Researcher: The target is a PqqD family protein from Nocardioides, possibly a single domain of it: MSWETGVIQRQPGVVEAPFDEVLVVLNEDLDYLGLDEVGQRIWEILDEPRTLDAVVGTLLDEYDVERADCERDVTAFLDALAEHKLVARA

The starting minibinder is: MIERVLEIIERYRKKYREEGPDAEILSEMLREIRREVGDEYSAEEIFEKIREATGLPKSPPGIFIFSN

In silico complex, binder last:
């Protein structure tokens, strides 16, 4: 899925609970995903709708990573979340 | 040990089907899983073992996908 256009937003109906330092999320289809530290930060950034550039820009300010690597990883992460109905492009 | 964890997960999936997804029920499941495995394993190790046992593909960075 292309995230470079539009706004990324969380889908409704997701529940979450901590498990150690991982955040476990459960979608409406009863799929379980665990989010590590960076995944949780991305999820937190999306508590309001954001463009891909805004998400990546925030992470570049907070982590010592190259932009191209960050964009690739964020895109793969968003693809996985969308596959499990956690986010969509609006 | 992993077979018992999978049984816990399936029992709570039945609860969600009957009552709908709920954060308190999810927390209860996770506490039961921790009790089953003890303190020896990190959350990441538990999720990796579940992934291996269920045959799910390797997850992208930042995510542990561990259900069917």

All structures and binding outcomes here are computed, with no experiment behind them.

How does replacing the binder's arginine 34 with tyrosine affect binding?

Modeller: Negatively, the prediction says. Arg34, in the second helix, forms a salt bridge with the target's Asp20 and rests against its Phe19. Tyrosine has no charge to offer the aspartate and only grazes the ring, which probably explains the drop.

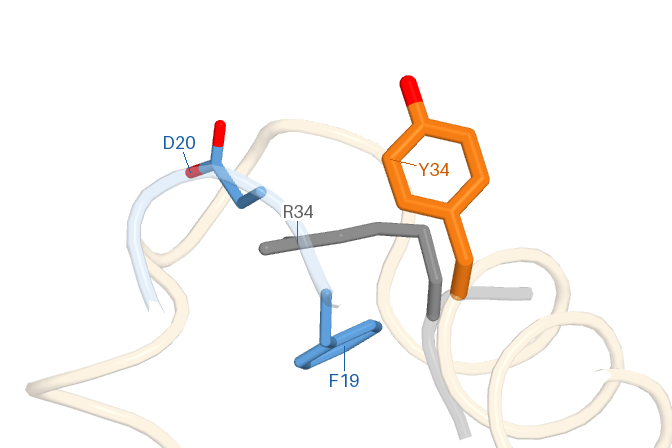
Arginine 34 to tyrosine near the target's Phe19 and Asp20, with the old side chain gray, the new one orange and target residues blue. Throughout, dashed lines are the polar contacts of just the one model drawn; the discussion ignores those that don't recur across predictions.

Researcher: What is the expected outcome of arginine 34 to valine with serine 67 to lysine?

Modeller: Probably diminished binding. Valine keeps contact with the target's Phe19, but the salt bridge is again missing. In the binder's strand, Ser67 lies against the target's Asp31 and Tyr32, whereas lysine only brushes Asp31 and His84. Either replacement could contribute.

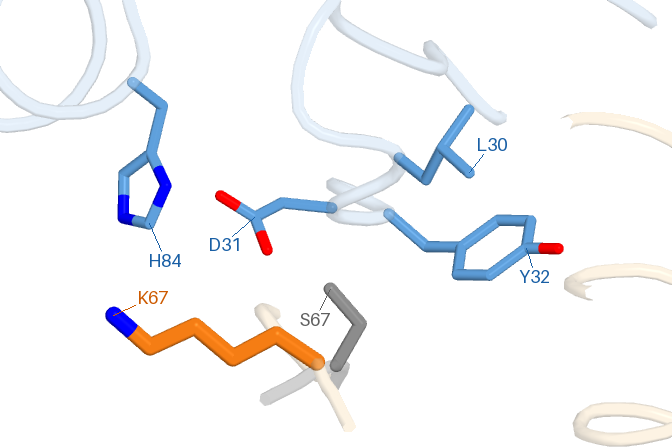
Serine 67 to lysine, with the target's Leu30, Asp31, Tyr32 and His84.

Researcher: What's the verdict on arginine 13 to tryptophan, phenylalanine 47 to glutamate and phenylalanine 66 to methionine?

Modeller: Unfavorable: weaker predicted binding, in a shifted pose. In the first helix, Trp13 lacks arginine's hydrogen bond to the backbone of the target's Leu30. In the third, position 47 becomes charged and leaves the target's hydrophobic Phe19, Val22 and Val24 for Tyr32. Met66, in the strand, holds no steady contact.

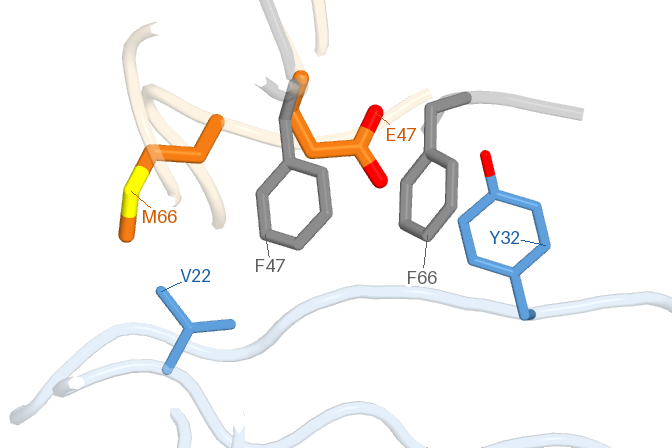
Phenylalanine 66 to methionine and phenylalanine 47 to glutamate, with the old binder laid onto the new pose beside the target's Val22 and Tyr32.

Researcher: Does the binder attach better after aspartate 22 to methionine?

Modeller: No, it is predicted to attach about as before. Both side chains at this loop position merely skim the target's Val15, so the added hydrophobic bulk apparently finds little to bury.

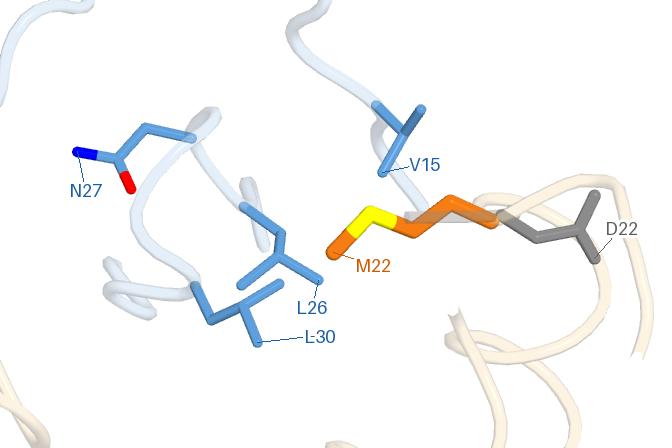
Aspartate 22 to methionine, near the target's Val15, Leu26, Asn27 and Leu30.

Researcher: Are arginine 17 to methionine, leucine 26 to valine and serine 27 to methionine worth making?

Modeller: Not for binding; no change is expected. Met17, in the first helix, settles against the target's Leu30. In the second helix, the shorter Val26 keeps the target's Ala17 and Tyr32 but loses Val15, Glu16 and Val24, while Met27 stays peripheral. Gains and losses may cancel.

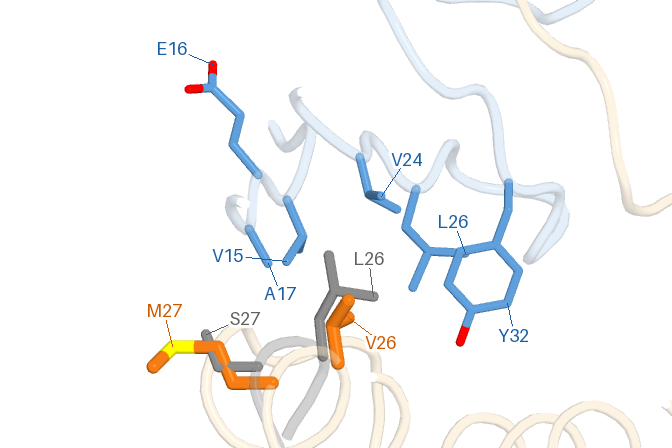
Leucine 26 to valine and serine 27 to methionine, with the target's Val15, Ala17, Val24 and Tyr32.

Researcher: How would you describe the impact of phenylalanine 66 to leucine?

Modeller: Negligible, by prediction. Leucine loses the target's Val24 but still lies against Tyr32 and Leu33, and keeps the backbone hydrogen bond to Tyr32. That suggests the strand can pair with the target without an aromatic ring here.

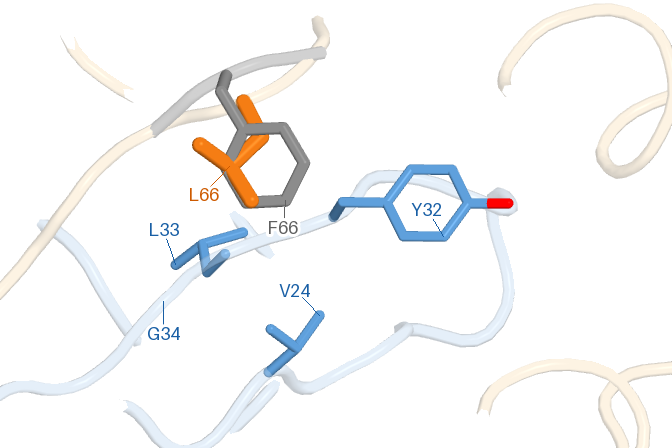
Phenylalanine 66 to leucine, beside the target's Val24, Tyr32 and Leu33.

Researcher: What should we expect from leucine 30 to threonine with glutamate 44 to glutamine?

Modeller: Probably unchanged binding. Leu30, in the second helix, covers the target's Ala17, Phe19 and Val24; threonine reaches only Phe19. Gln44, in the third helix, gains a backbone hydrogen bond to the target's Glu21, which may compensate.

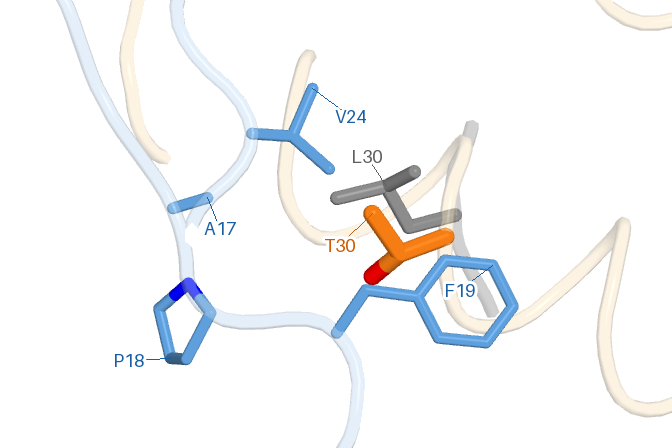
Leucine 30 to threonine, with the target's Ala17, Phe19 and Val24.

Researcher: And the verdict on tyrosine 16 to asparagine, isoleucine 63 to leucine and isoleucine 65 to valine?

Modeller: Favorable: stronger predicted binding, so this candidate becomes the parent. Asn16, in the first helix, still touches the target's Leu26 and Leu30, and hydrogen-bonds to Tyr32 where tyrosine simply leaned on it. In the strand, Leu63 keeps the target's Phe77 and trades Leu33 for Ala80, while Val65 retains Leu33 and His84. The new bond and the refitted hydrophobic side chains could both help.

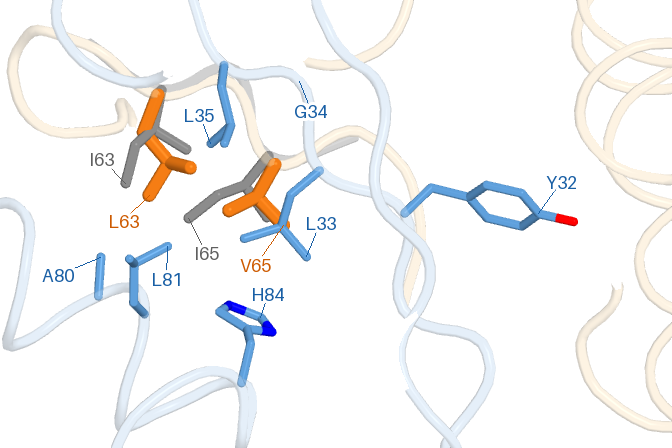
Isoleucine 63 to leucine and isoleucine 65 to valine, among the target's Leu33, Ala80, Leu81 and His84.

Researcher: Does phenylalanine 47 to proline make it attach better?

Modeller: No, less well in the prediction. The ring's contacts with the target's Phe19, Val22 and Val24 vanish, and proline makes no lasting ones. Lacking a backbone amide hydrogen, it may also disturb the third helix.

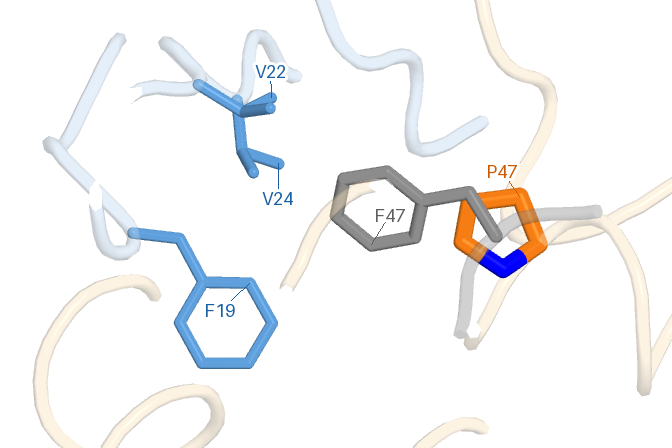
Phenylalanine 47 to proline, facing the target's Phe19, Val22 and Val24.

Researcher: Is aspartate 22 to serine with asparagine 68 to glutamine worth it?

Modeller: Probably, yes. A gain is predicted, and both replacements enter the parent. The contacts don't explain it: Ser22 still only skims the target's Val15, and the terminal Gln68 meets the target's Asp31 just as asparagine does.

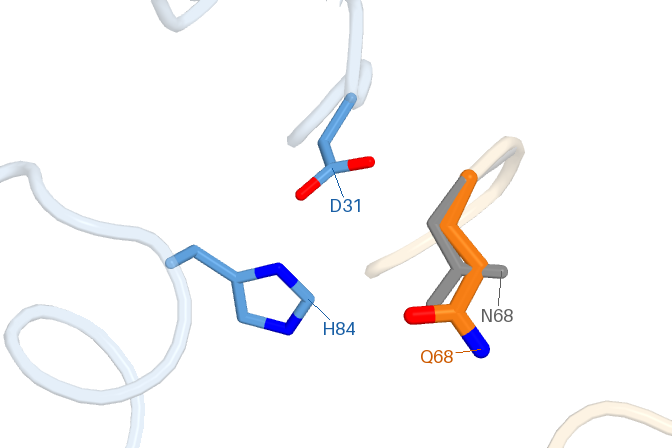
Asparagine 68 to glutamine, near the target's Asp31 and His84.

Researcher: What is the impact of serine 22 to alanine, alanine 23 to leucine and leucine 30 to methionine?

Modeller: Strongly negative, as modelled. Ala22 remains marginal. In the second helix, Leu23 presses on the target's Ala17, which position 30 loses on becoming methionine. The binder's Ala43 also loses its backbone hydrogen bond to the target's Asp20. These modest changes don't fully account for so large a fall.

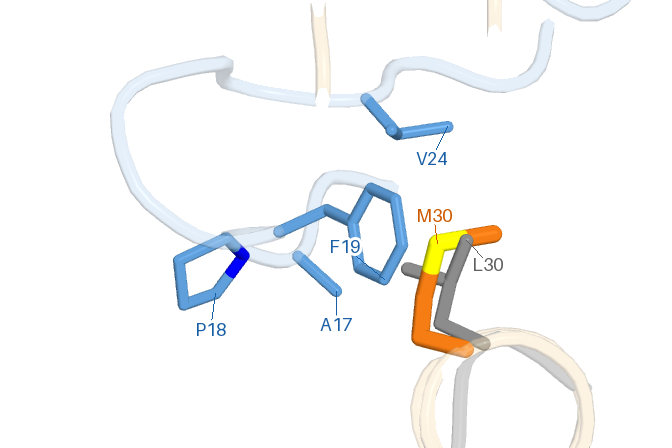
Leucine 30 to methionine, with the target's Ala17, Phe19 and Val24.

Researcher: What outcome is expected for glycine 62 to valine, phenylalanine 64 to histidine and phenylalanine 66 to isoleucine?

Modeller: Probably much diminished binding. In the parent, Gly62, just before the strand, and the two phenylalanines make backbone hydrogen bonds to the target's Asp36, Gly34 and Tyr32 respectively. All are lost. Val62 meets the target's Val38 and Phe77 instead, and the other two hardly engage, so the strand pairing appears undone.

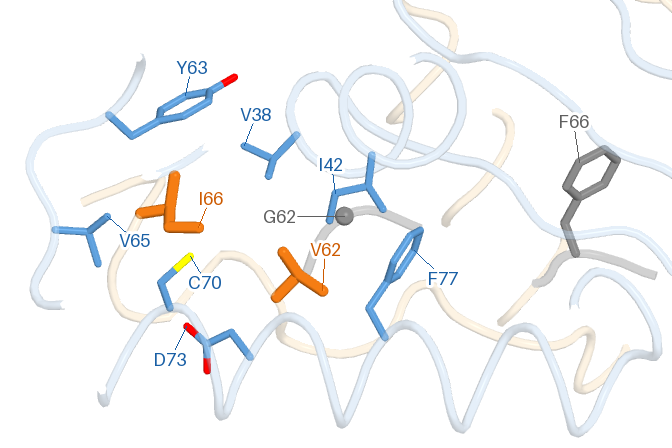
Phenylalanine 66 to isoleucine and glycine 62 to valine, with the old binder laid onto the new pose near the target's Val38, Val65, Asp73 and Phe77.

Researcher: What's the verdict on phenylalanine 47 to valine?

Modeller: Favorable: binding is predicted to strengthen, and the parent takes on Val47. Valine touches only the target's Phe19, giving up Val22 and Val24. However, the binder's Ala43 switches its backbone hydrogen bond from the target's Asp20 to Glu21, and the binder's Glu44 adds another to Glu21. A smaller hydrophobic side chain may let the helix seat better while, unlike proline or glutamate, still holding Phe19.

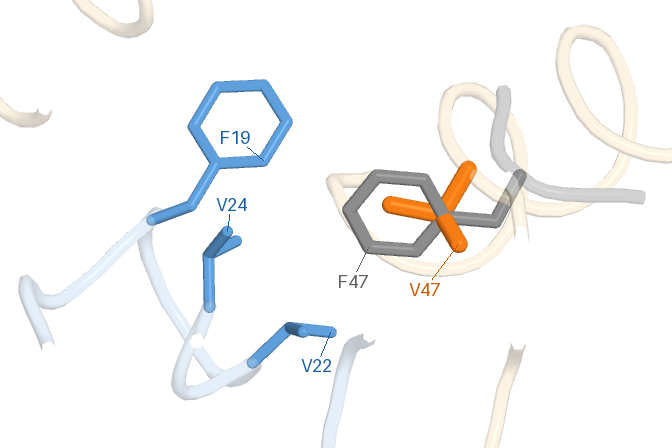
Phenylalanine 47 to valine, facing the target's Phe19, Val22 and Val24.

Researcher: Does it attach better with alanine 23 to valine, phenylalanine 64 to tyrosine and serine 67 to alanine?

Modeller: No, about like the parent, the prediction says. Val23 stays at the fringe. Tyr64 and Ala67 preserve the backbone hydrogen bonds to the target's Gly34 and Tyr32, which plausibly matter more than a hydroxyl added or removed.

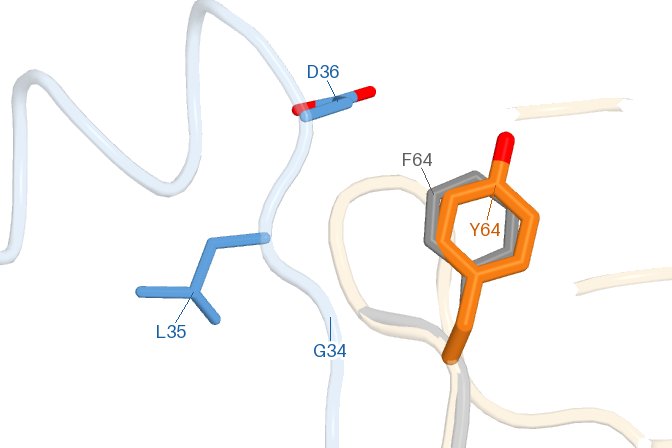
Phenylalanine 64 to tyrosine, along the target's Gly34, Leu35 and Asp36.

Researcher: Would alanine 23 to phenylalanine, glycine 62 to alanine and leucine 63 to histidine be worthwhile?

Modeller: Probably not; binding is predicted to fall sharply, and the pose moves. Phe23 touches the target's Ala17, but Ala62 loses the backbone bond to its Asp36. His63 leaves the pocket that leucine fills, formed by the target's Leu33, Phe77, Ala80 and Leu81. A polar ring likely suits that hydrophobic site poorly, though its effect isn't isolated.

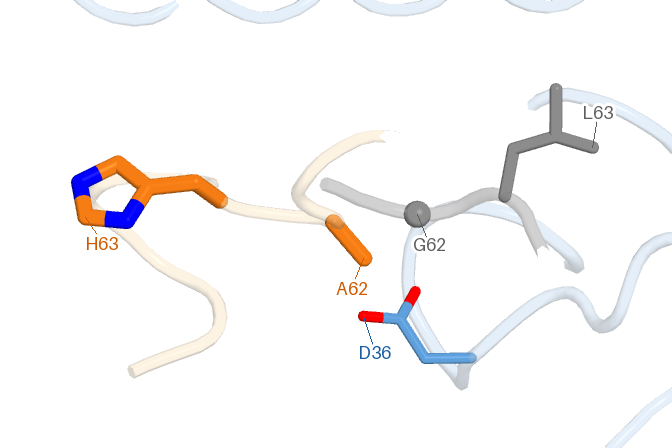
Leucine 63 to histidine and glycine 62 to alanine, with the old binder laid onto the new pose by the target's Asp36.

Researcher: How do methionine 29 to glutamine and glycine 62 to threonine affect binding?

Modeller: Very negatively, according to the prediction, again with a displaced pose. Gln29, in the second helix, keeps methionine's contact with the target's Tyr32 and adds a hydrogen bond, but the binder's Asn16 loses its own. Thr62 lets go of the target altogether. Valine, alanine and threonine here all accompany loss of the bond to the target's Asp36, suggesting a need for glycine's small size or flexibility, although none comes alone.

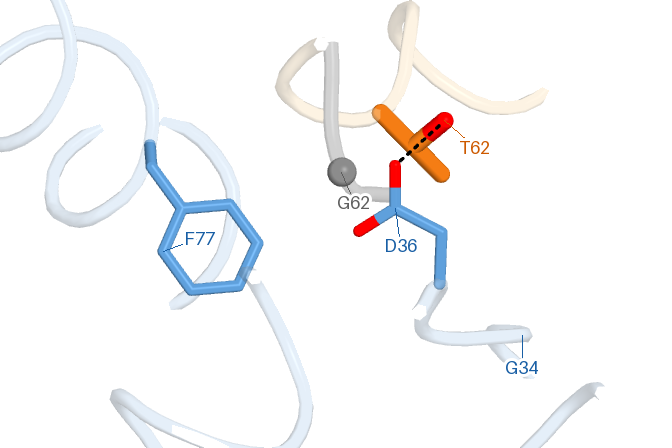
Glycine 62 to threonine, near the target's Gly34, Asp36 and Phe77.

Researcher: What is expected from arginine 34 to asparagine, isoleucine 46 to tyrosine and phenylalanine 66 to isoleucine?

Modeller: Probably far weaker binding. Asn34 cannot form the salt bridge with the target's Asp20. In the third helix, Tyr46 loses isoleucine's hold on the target's Phe19, and neighboring Val47 slips off too. Ile66 keeps all of phenylalanine's contacts, so I suspect the damage lies around Phe19 and Asp20.

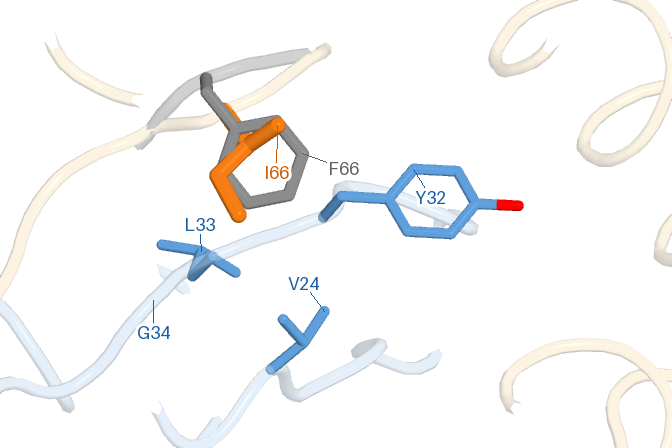
Phenylalanine 66 to isoleucine, beside the target's Val24, Tyr32 and Leu33.

Researcher: What's the verdict on glutamate 44 to alanine?

Modeller: Indifferent: no real change is predicted. Alanine removes a negative charge near the target's Glu21 and Asp36, but also the side-chain contact with Glu21 and Val22. These may offset each other, and the backbone hydrogen bond to Glu21 survives.

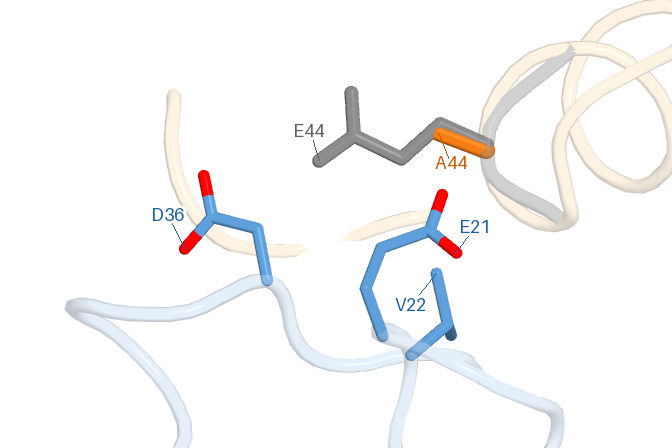
Glutamate 44 to alanine, with the target's Glu21, Val22 and Asp36.

Researcher: Does it attach better after leucine 30 to valine and serine 42 to tyrosine?

Modeller: No, it is predicted to attach less well. Val30 keeps the target's Phe19 and Val24 but loses Ala17. Tyr42, in the loop before the third helix, leans on the target's Glu21, which serine only grazes. The candidate with Thr30 also loses Ala17 without an overall cost, so that loss is an incomplete explanation.

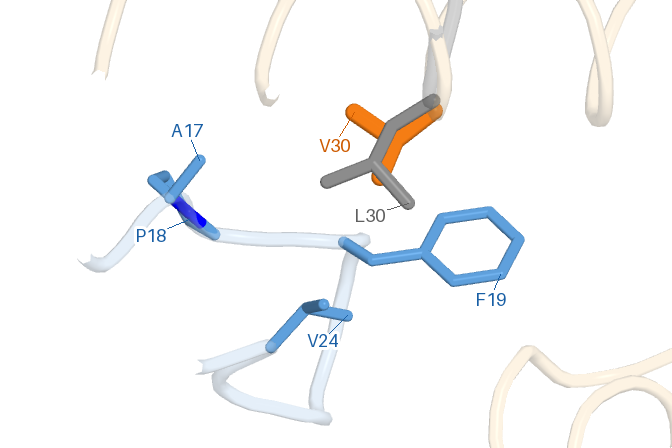
Leucine 30 to valine, with the target's Ala17, Phe19 and Val24.

Researcher: Which design is best overall?

Modeller: The parent carrying Asn16, Ser22, Val47, Leu63, Val65 and Gln68. It is predicted to bind far better than the start, with a confidently modelled interface: MIERVLEIIERYRKKNREEGPSAEILSEMLREIRREVGDEYSAEEIVEKIREATGLPKSPPGLFVFSQ

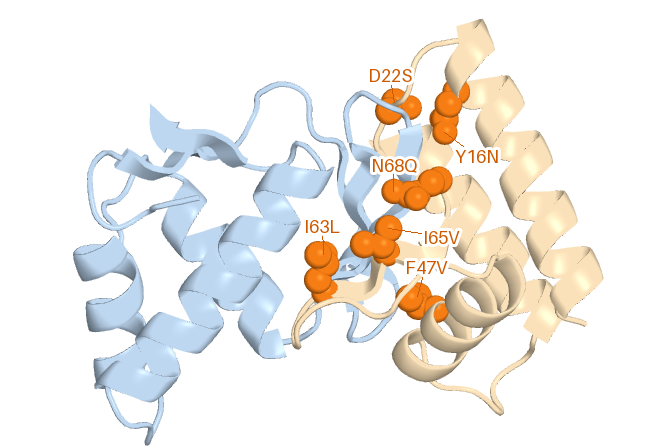
The whole final complex, with the target pale blue, the binder pale orange and side chains differing from the start as orange spheres.

Researcher: What does this target want from a binder?

Modeller: The predictions favor a strand paired with the target's Tyr32 to Asp36 stretch, entered through Gly62. They favor leucine at binder position 63 for the pocket by the target's Phe77, with hydrophobic residues at 64 to 66; tyrosine at 64 and leucine at 66 are tolerated.

On the helices, they favor Leu26, Leu30, Ile46 and a compact Val47 over the target's Ala17, Phe19 and Val24 patch, and Arg34 opposite its Asp20. The binder's Arg13 and Asn16 supply hydrogen bonds to the target's Leu30 backbone and Tyr32 respectively.

They argue against removing the charge at 34 or putting proline at 47. On evidence from combined replacements, they also discourage any side chain at 62, histidine at 63, glutamate at 47 and tyrosine at 46.